User: The target is the Corynebacterium protein called transposase for insertion sequence element IS21-like C-terminal domain-containing protein.

Target sequence, possibly a single domain: MFGVRPAVRLPRNYYVTVDTNQYSVDPTFIDRLVTVRSTLDEIAVTGPHGEPAAVHPRHWGQHKVITDPAHTQTARAMRRDLATASERFQPDTAVDIADLSIYDHIA

Starting nanobody binder, numbered sequentially along the chain: QVQLVESGGGSVQAGGSLRLSCAASGSTISNYLMGWYRQAPGKQRELVAAIYYDGVTNYADFVKGRFTISRDNAKNTVYLQMNSLKPEDTAVYYCKASSPSGYGFGYYYYYWGQGTQVTVSS

Predicted starting complex, target first:
Amino acid sequence: MFGVRPAVRLPRNYYVTVDTNQYSVDPTFIDRLVTVRSTLDEIAVTGPHGEPAAVHPRHWGQHKVITDPAHTQTARAMRRDLATASERFQPDTAVDIADLSIYDHIA
Amino acid sequence: QVQLVESGGGSVQAGGSLRLSCAASGSTISNYLMGWYRQAPGKQRELVAAIYYDGVTNYADFVKGRFTISRDNAKNTVYLQMNSLKPEDTAVYYCKASSPSGYGFGYYYYYWGQGTQVTVSS
């Protein structure tokens, strides 16, 4: 799959799925709209105002779970804060994220 | 804008080792997702190894512990240590830098190096 998908609400497990593979996203975006961009080489996720929410190398296997441990650490911190009542821009060789151009199809 | 220059490629016999370097200029890459990719003639470009900004690494299945990606933020450089090389590892190796965008409304963008040839003979 290639291209930009319609924005979707990030589920509580904070993963997005591309071609049977799951990719973690910054959990501070749970319940907010995120946009998934897929290229040959990368999966990029942005929040509702274009904030960077995740970037991962793209995997072409099946049923893999790709986790940035920083997301897991953030999720743990968020759960602790709830329990205690105390207490996430532009080109290259490059394509601007807002101008990702080579989309055959958007799911 | 970031420019990436790979070096350290060359010819080596099977079982040998090479260390690839990817020197970045134009901007600091310490907060970038850095990756090594390879492409053999007639094949699709494929991920070899990636390193997240927090130092966590990810490897393609075919690596099987033979390669190690690392970064030296003081030198603005990423490395790929390649051990136990096989003829199947023969390819052009590319470095890629992918930035998270700035605070607020940002842009996602990426840069490729020009590649360095690795040739492994039997």

Advisor: Every structure and outcome here is a computed prediction, with nothing measured in a lab.

User: Does aspartate in place of the binder's Asn58, with tyrosine in place of Phe105, favour binding or disfavour it?

Advisor: The pair is predicted to disfavour it. Asn58 in CDR2 hydrogen-bonds to the target's His59, while Phe105 in CDR3 has no steady contact in this design. The mutant cannot be placed reliably, and neither mutation can yet be blamed. The starting design remains the template, the best so far.

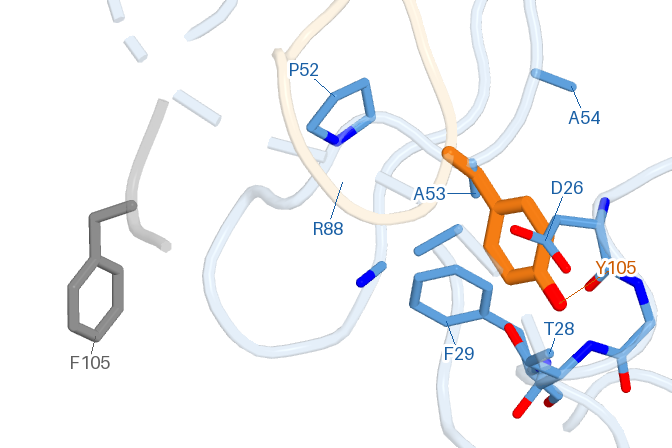
Tyrosine (orange) in place of binder Phe105 (gray), overlaid on the earlier pose, with target residues in blue, including Phe29, Pro52 and Arg88. The close-ups each come from a single predicted structure, whose polar contacts are dashed; some don't hold up in repeat predictions, and the text doesn't count them.

User: Would a mutant with only aspartate in place of Asn58 bind less well than the template?

Advisor: Yes, far less well in the prediction, with no dependable pose. A negative charge probably suits the spot beside target His59 less than the neutral amide, which can both donate and accept hydrogen bonds. Tyr105 may have softened the loss in the double mutant, though the contacts do not show how.

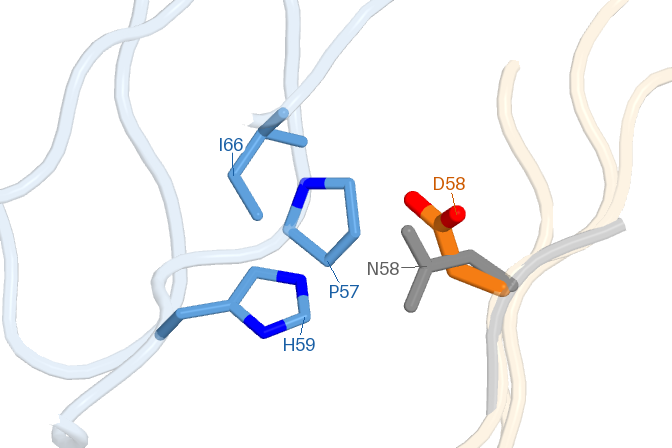
Aspartate in place of binder Asn58, overlaid on the earlier pose beside target Pro57, His59 and Ile66.

User: Does glycine in place of Val56 compromise recognition of the target?

Advisor: No, predicted recognition improves. Val56 in CDR2 rests against target Pro69, which glycine only grazes. The binder shifts, and its Asp54 now meets target Ala70 and hydrogen-bonds to that residue's backbone. Removing the branched side chain may let the loop settle more comfortably. This mutant becomes the template.

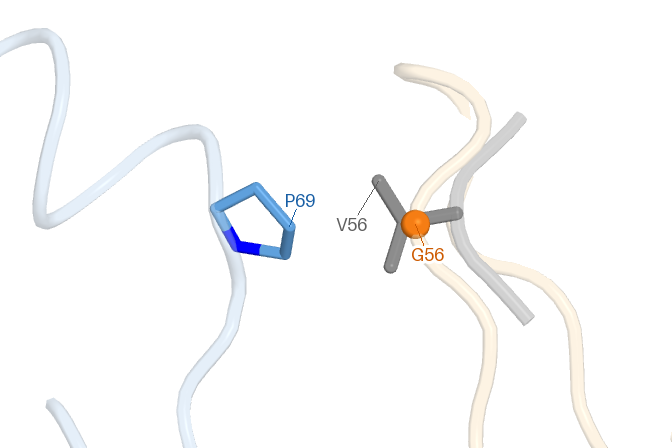
Glycine in place of binder Val56, beside target Pro69.

User: Tighter or looser binding with valine in place of Leu33?

Advisor: Much looser, as modelled. Leu33 in CDR1 lies against the target's Val55, His56 and Pro57, whereas the mutant has no reliable placement. Valine is also hydrophobic, but it is shorter and may not reach across this patch.

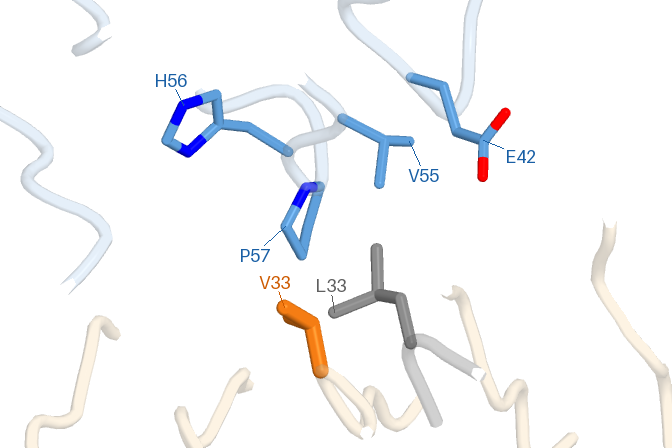
Valine in place of binder Leu33, with target Glu42, Val55, His56 and Pro57.

User: Does histidine in place of Lys96 strengthen binding?

Advisor: No, binding is expected to get far weaker. Lys96 in CDR3 forms salt bridges with the target's Asp41 and Glu42. The mutant's pose is uncertain, but histidine, shorter and mostly uncharged at neutral pH, is probably a poor partner for this acidic pair.

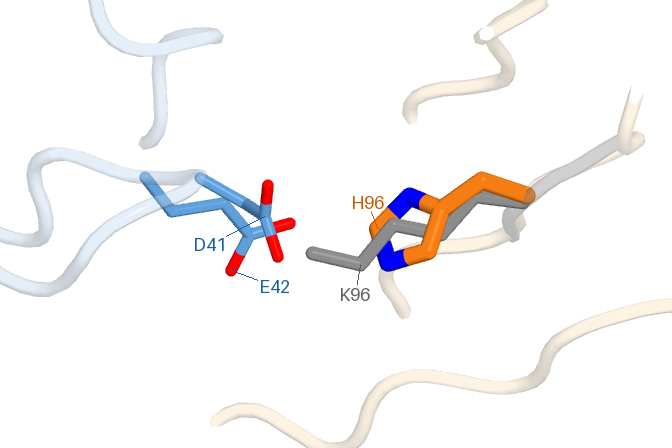
Histidine in place of binder Lys96, overlaid on the earlier pose beside target Asp41 and Glu42.

User: Does leucine in place of Tyr52, with phenylalanine in place of Tyr107, favour binding or disfavour it?

Advisor: The prediction is that it strongly disfavours it. The binder's Tyr52 in CDR2 hydrogen-bonds to target His56 and presses against it and Asp68, while Tyr107 in CDR3 only brushes target Arg37. No trustworthy pose emerges. Tyr52 has more contact to lose, but this mutant cannot separate the two effects.

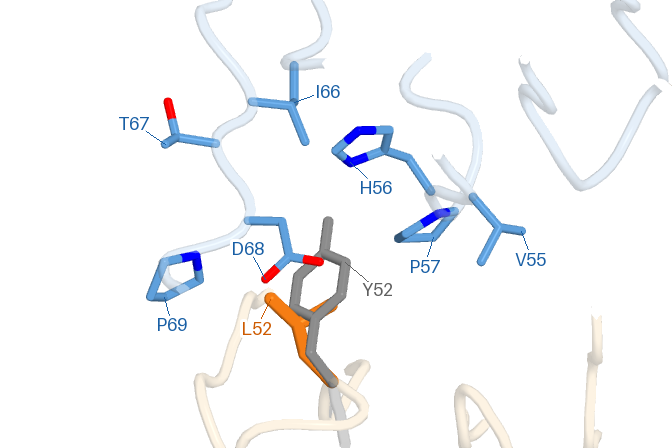
Leucine in place of binder Tyr52, overlaid on the earlier pose near target His56, Pro57 and Asp68.

User: Would the mutant with phenylalanine in place of Pro100 bind less well than the template?

Advisor: No, it is predicted to bind better. Pro100 in CDR3 hardly reaches target Pro52, whereas phenylalanine sits against the target's Thr46 and Pro52. The larger ring likely covers nonpolar surface that proline leaves open. Phe100 joins Gly56 in the template.

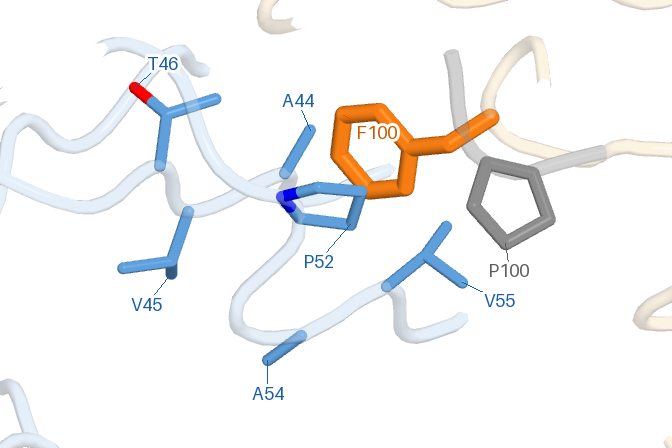
Phenylalanine in place of binder Pro100, near target Ala44, Thr46, Pro52 and Val55.

User: Does serine in place of the binder's Thr28 compromise recognition?

Advisor: No, computed recognition is essentially unaffected. Neither side chain at this CDR1 position keeps contact with the target, so the lost methyl group probably matters little. The template keeps threonine.

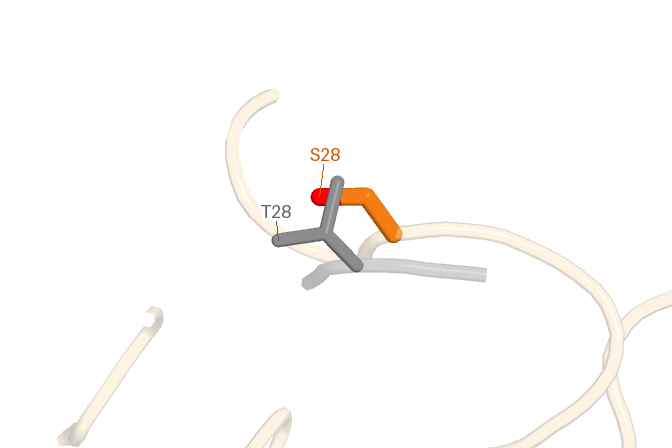
Serine in place of binder Thr28, with no target residue close enough to draw.

User: Tighter or looser with aspartate in place of Tyr53 and leucine in place of Phe100?

Advisor: Far looser in the prediction, and the pose is unresolved. Tyr53 in CDR2 only skims target Ala70, while Phe100 covers the target's Thr46 and Pro52. Leucine may fill that space less well, or the added negative charge may be unwelcome, but neither cause is isolated.

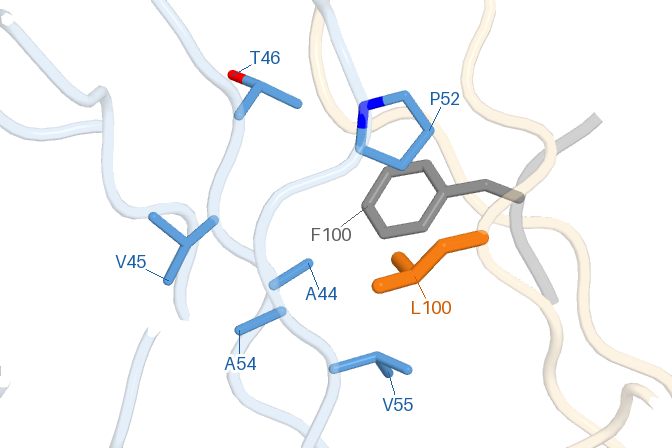
Leucine in place of binder Phe100, overlaid on the earlier pose near target Thr46 and Pro52.

User: Does serine in place of Thr28, together with arginine in place of Tyr109, strengthen binding?

Advisor: Yes, it greatly strengthens predicted binding. Neither position has a steady target contact before or after. Elsewhere in the binder, Phe100 gains contact with target Ala44, and Tyr103 with target Gly50 and Glu51. Since Ser28 alone makes little difference, Arg109 is the likelier cause, perhaps by changing how its CDR3 loop sits. Both mutations enter the template.

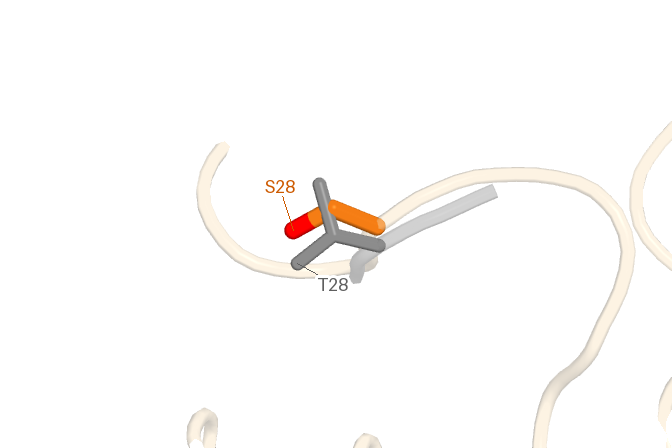
Serine in place of binder Thr28, with no target residue within drawing range.

User: Does isoleucine in place of Tyr52 favour binding or disfavour it?

Advisor: It heavily disfavours it, as modelled, leaving no convincing pose. In the template, the tyrosine lies against the target's His56, Pro57 and Asp68 and hydrogen-bonds to that histidine. Isoleucine has neither the flat ring nor the hydroxyl, suggesting that hydrophobic bulk is not enough here.

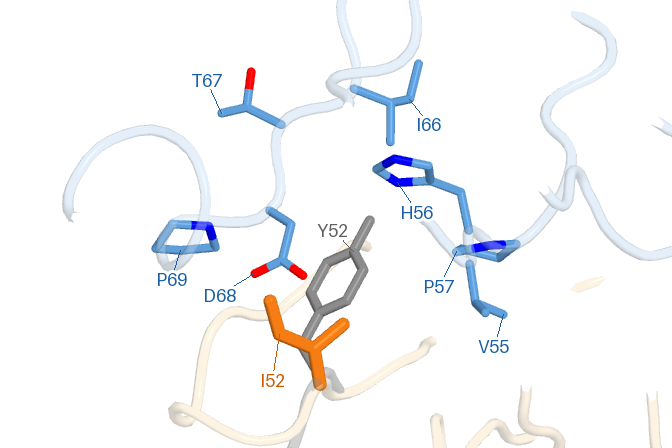
Isoleucine in place of binder Tyr52, overlaid on the earlier pose near target His56, Pro57 and Asp68.

User: Would the mutant with alanine in place of Phe100 bind less well than the template?

Advisor: Yes, it is expected to bind much less well. Phe100 spans the target's Ala44, Thr46, Pro52 and Val55, of which alanine retains only Pro52. The binder's Tyr103 also loses its hold on target Gly50, Glu51 and Pro52. The phenylalanine ring therefore seems both to cover the target and to position the neighbouring part of CDR3.

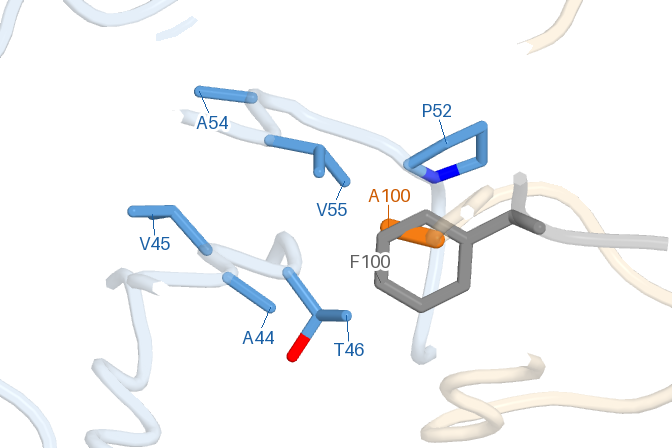
Alanine in place of binder Phe100, near target Ala44, Thr46, Pro52 and Val55.

User: Does valine in place of Leu33, combined with alanine in place of Phe100, compromise recognition?

Advisor: Yes, predicted recognition is badly compromised, as with each mutation alone. Val33 keeps only target Pro57, and Ala100 only target Val55. The binder shifts and finds new contacts with the target's Val45, Gly50 and Ile66. These apparently cannot offset the losses, which include the Asn58 hydrogen bond to target His59 and the Lys96 salt bridge to target Asp41.

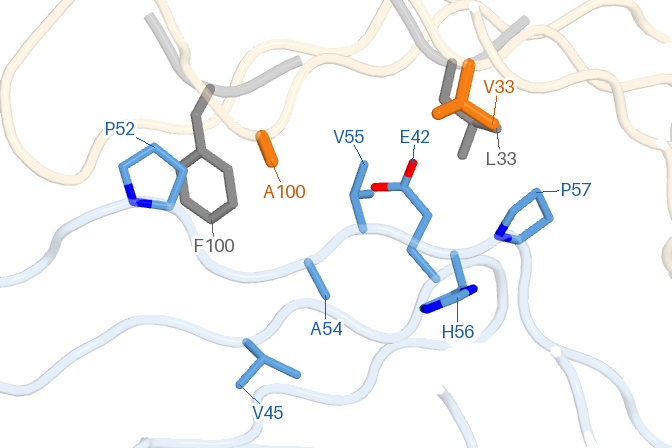
Valine and alanine in place of binder Leu33 and Phe100, near target Pro52, Val55, His56 and Pro57.

User: Tighter or looser with alanine in place of Ser98 and leucine in place of Gly104?

Advisor: Much looser, by prediction. In CDR3, Ser98 hydrogen-bonds to target Glu42, and Gly104 bonds backbone to backbone with target Gly50. Neither replacement keeps a steady contact. The pose moves, and Phe100 parts from target Thr46, among other losses. Alanine lacks the hydroxyl and leucine may restrict the backbone, so either or both could be responsible.

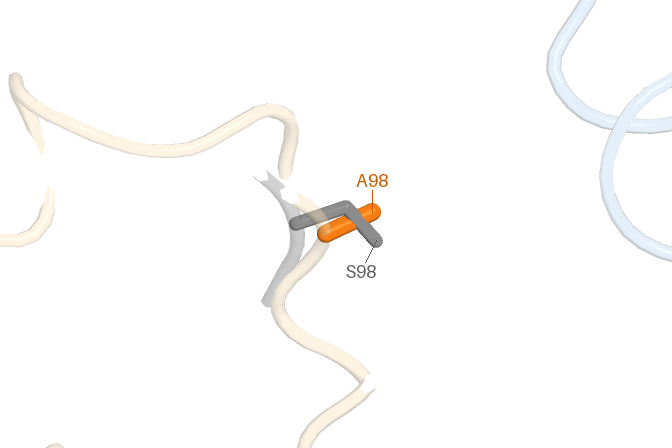
Alanine in place of binder Ser98, with the old binder overlaid on the new pose and no target residue close enough to draw.

User: Does asparagine in place of Leu33 strengthen binding?

Advisor: No, modelled binding gets far weaker, and the mutant cannot be positioned with confidence. Asparagine is close to leucine in size, but would bring a polar amide to the target's Val55, His56 and Pro57. Taken with the valine result, this suggests that the position needs both reach and hydrophobicity.

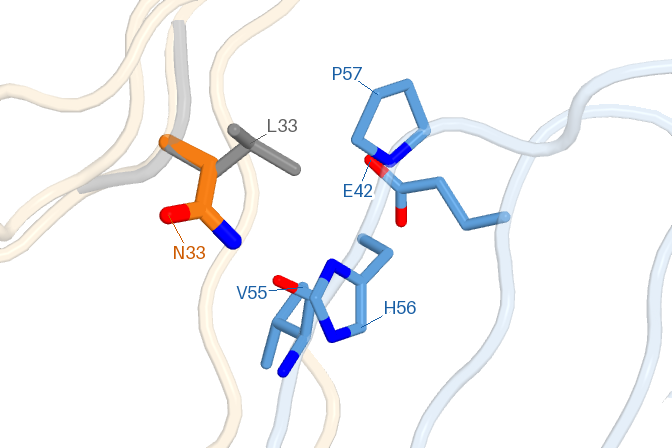
Asparagine in place of binder Leu33, overlaid on the earlier pose near target Val55, His56 and Pro57.

User: Does leucine in place of Asp54 favour binding or disfavour it?

Advisor: Neither, it seems from the prediction. Asp54 in CDR2 touches target Ala70 and hydrogen-bonds to its backbone, but sits near the like charge of target Asp68. Leucine instead leans on target Pro69 and Ala70. The binder's Tyr52 also gains contact with target Thr67 and Pro69, and Tyr53 with target Ala70. Extra packing and less repulsion may roughly balance the lost bond. The template keeps aspartate.

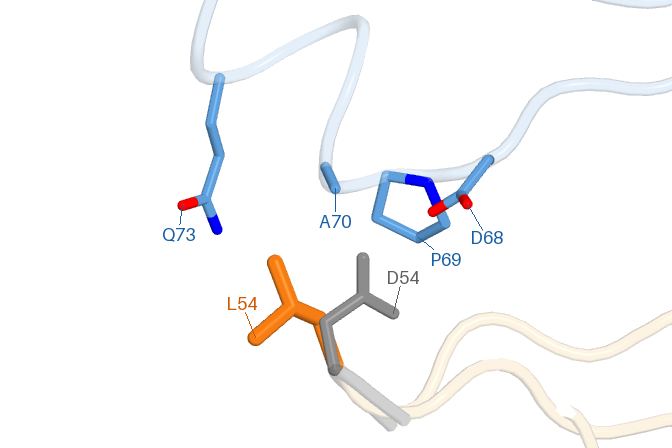
Leucine in place of binder Asp54, with target Asp68, Pro69, Ala70 and Gln73.

User: Would the mutant with histidine in place of Tyr52 bind less well than the template?

Advisor: Yes, far less well, as computed, with no reliable pose. Histidine is aromatic and can hydrogen-bond, but it is smaller and more polar. It probably cannot reproduce tyrosine's bond to target His56 while also covering the target's Pro57 and Asp68.

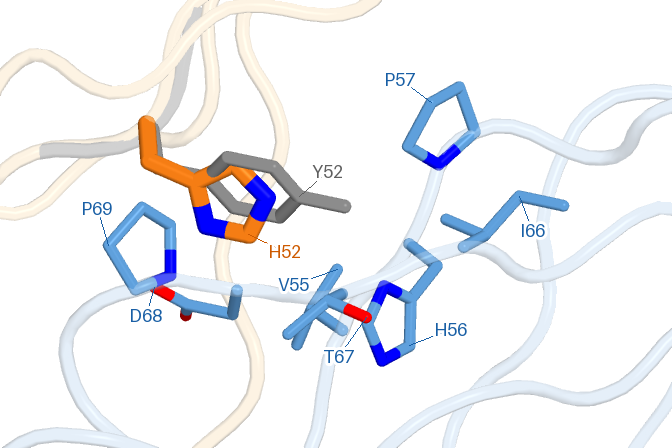
Histidine in place of binder Tyr52, overlaid on the earlier pose near target His56, Pro57 and Asp68.

User: Which design is best overall?

Advisor: The template with serine in place of Thr28, glycine in place of Val56, phenylalanine in place of Pro100 and arginine in place of Tyr109. It is predicted to bind far better than the starting design, with a confidently modelled interface.

Its sequence: QVQLVESGGGSVQAGGSLRLSCAASGSSISNYLMGWYRQAPGKQRELVAAIYYDGGTNYADFVKGRFTISRDNAKNTVYLQMNSLKPEDTAVYYCKASSFSGYGFGYYRYYWGQGTQVTVSS

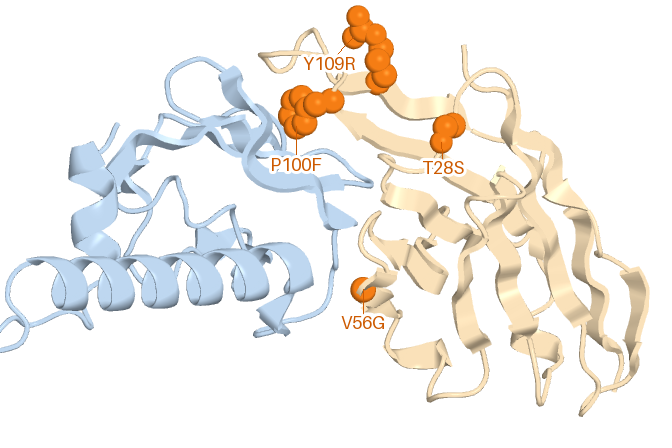
The whole final complex, with the target pale blue, the binder pale orange and the side chains that differ from the start as orange spheres.

User: What does this target want from a binder?

Advisor: The predictions favour nonpolar side chains large enough to cover the target's strands: Leu33 over target Val55 to Pro57, and Phe100 over target Ala44, Thr46, Pro52 and Val55. The binder's Tyr103, Phe105 and Tyr108 extend this cover. They also favour specific polar partners: Tyr52 for target His56, neutral Asn58 for target His59, and positive Lys96 for target Asp41 and Glu42.

The binder's Ser98 and Gly104 add hydrogen bonds, though they are only tested together. In the framework, Tyr37, Arg45 and Trp112 meet target Asp41, and Asp61 pairs with target Lys64, all untested by mutation. Gly56 and probably Arg109 seem to help indirectly.

In the binder, the predictions argue against shrinking Leu33 or Phe100, making position 33 polar, exchanging Tyr52 for an aliphatic side chain or a smaller ring, putting a negative charge at 58, or giving up the long, positive side chain at 96.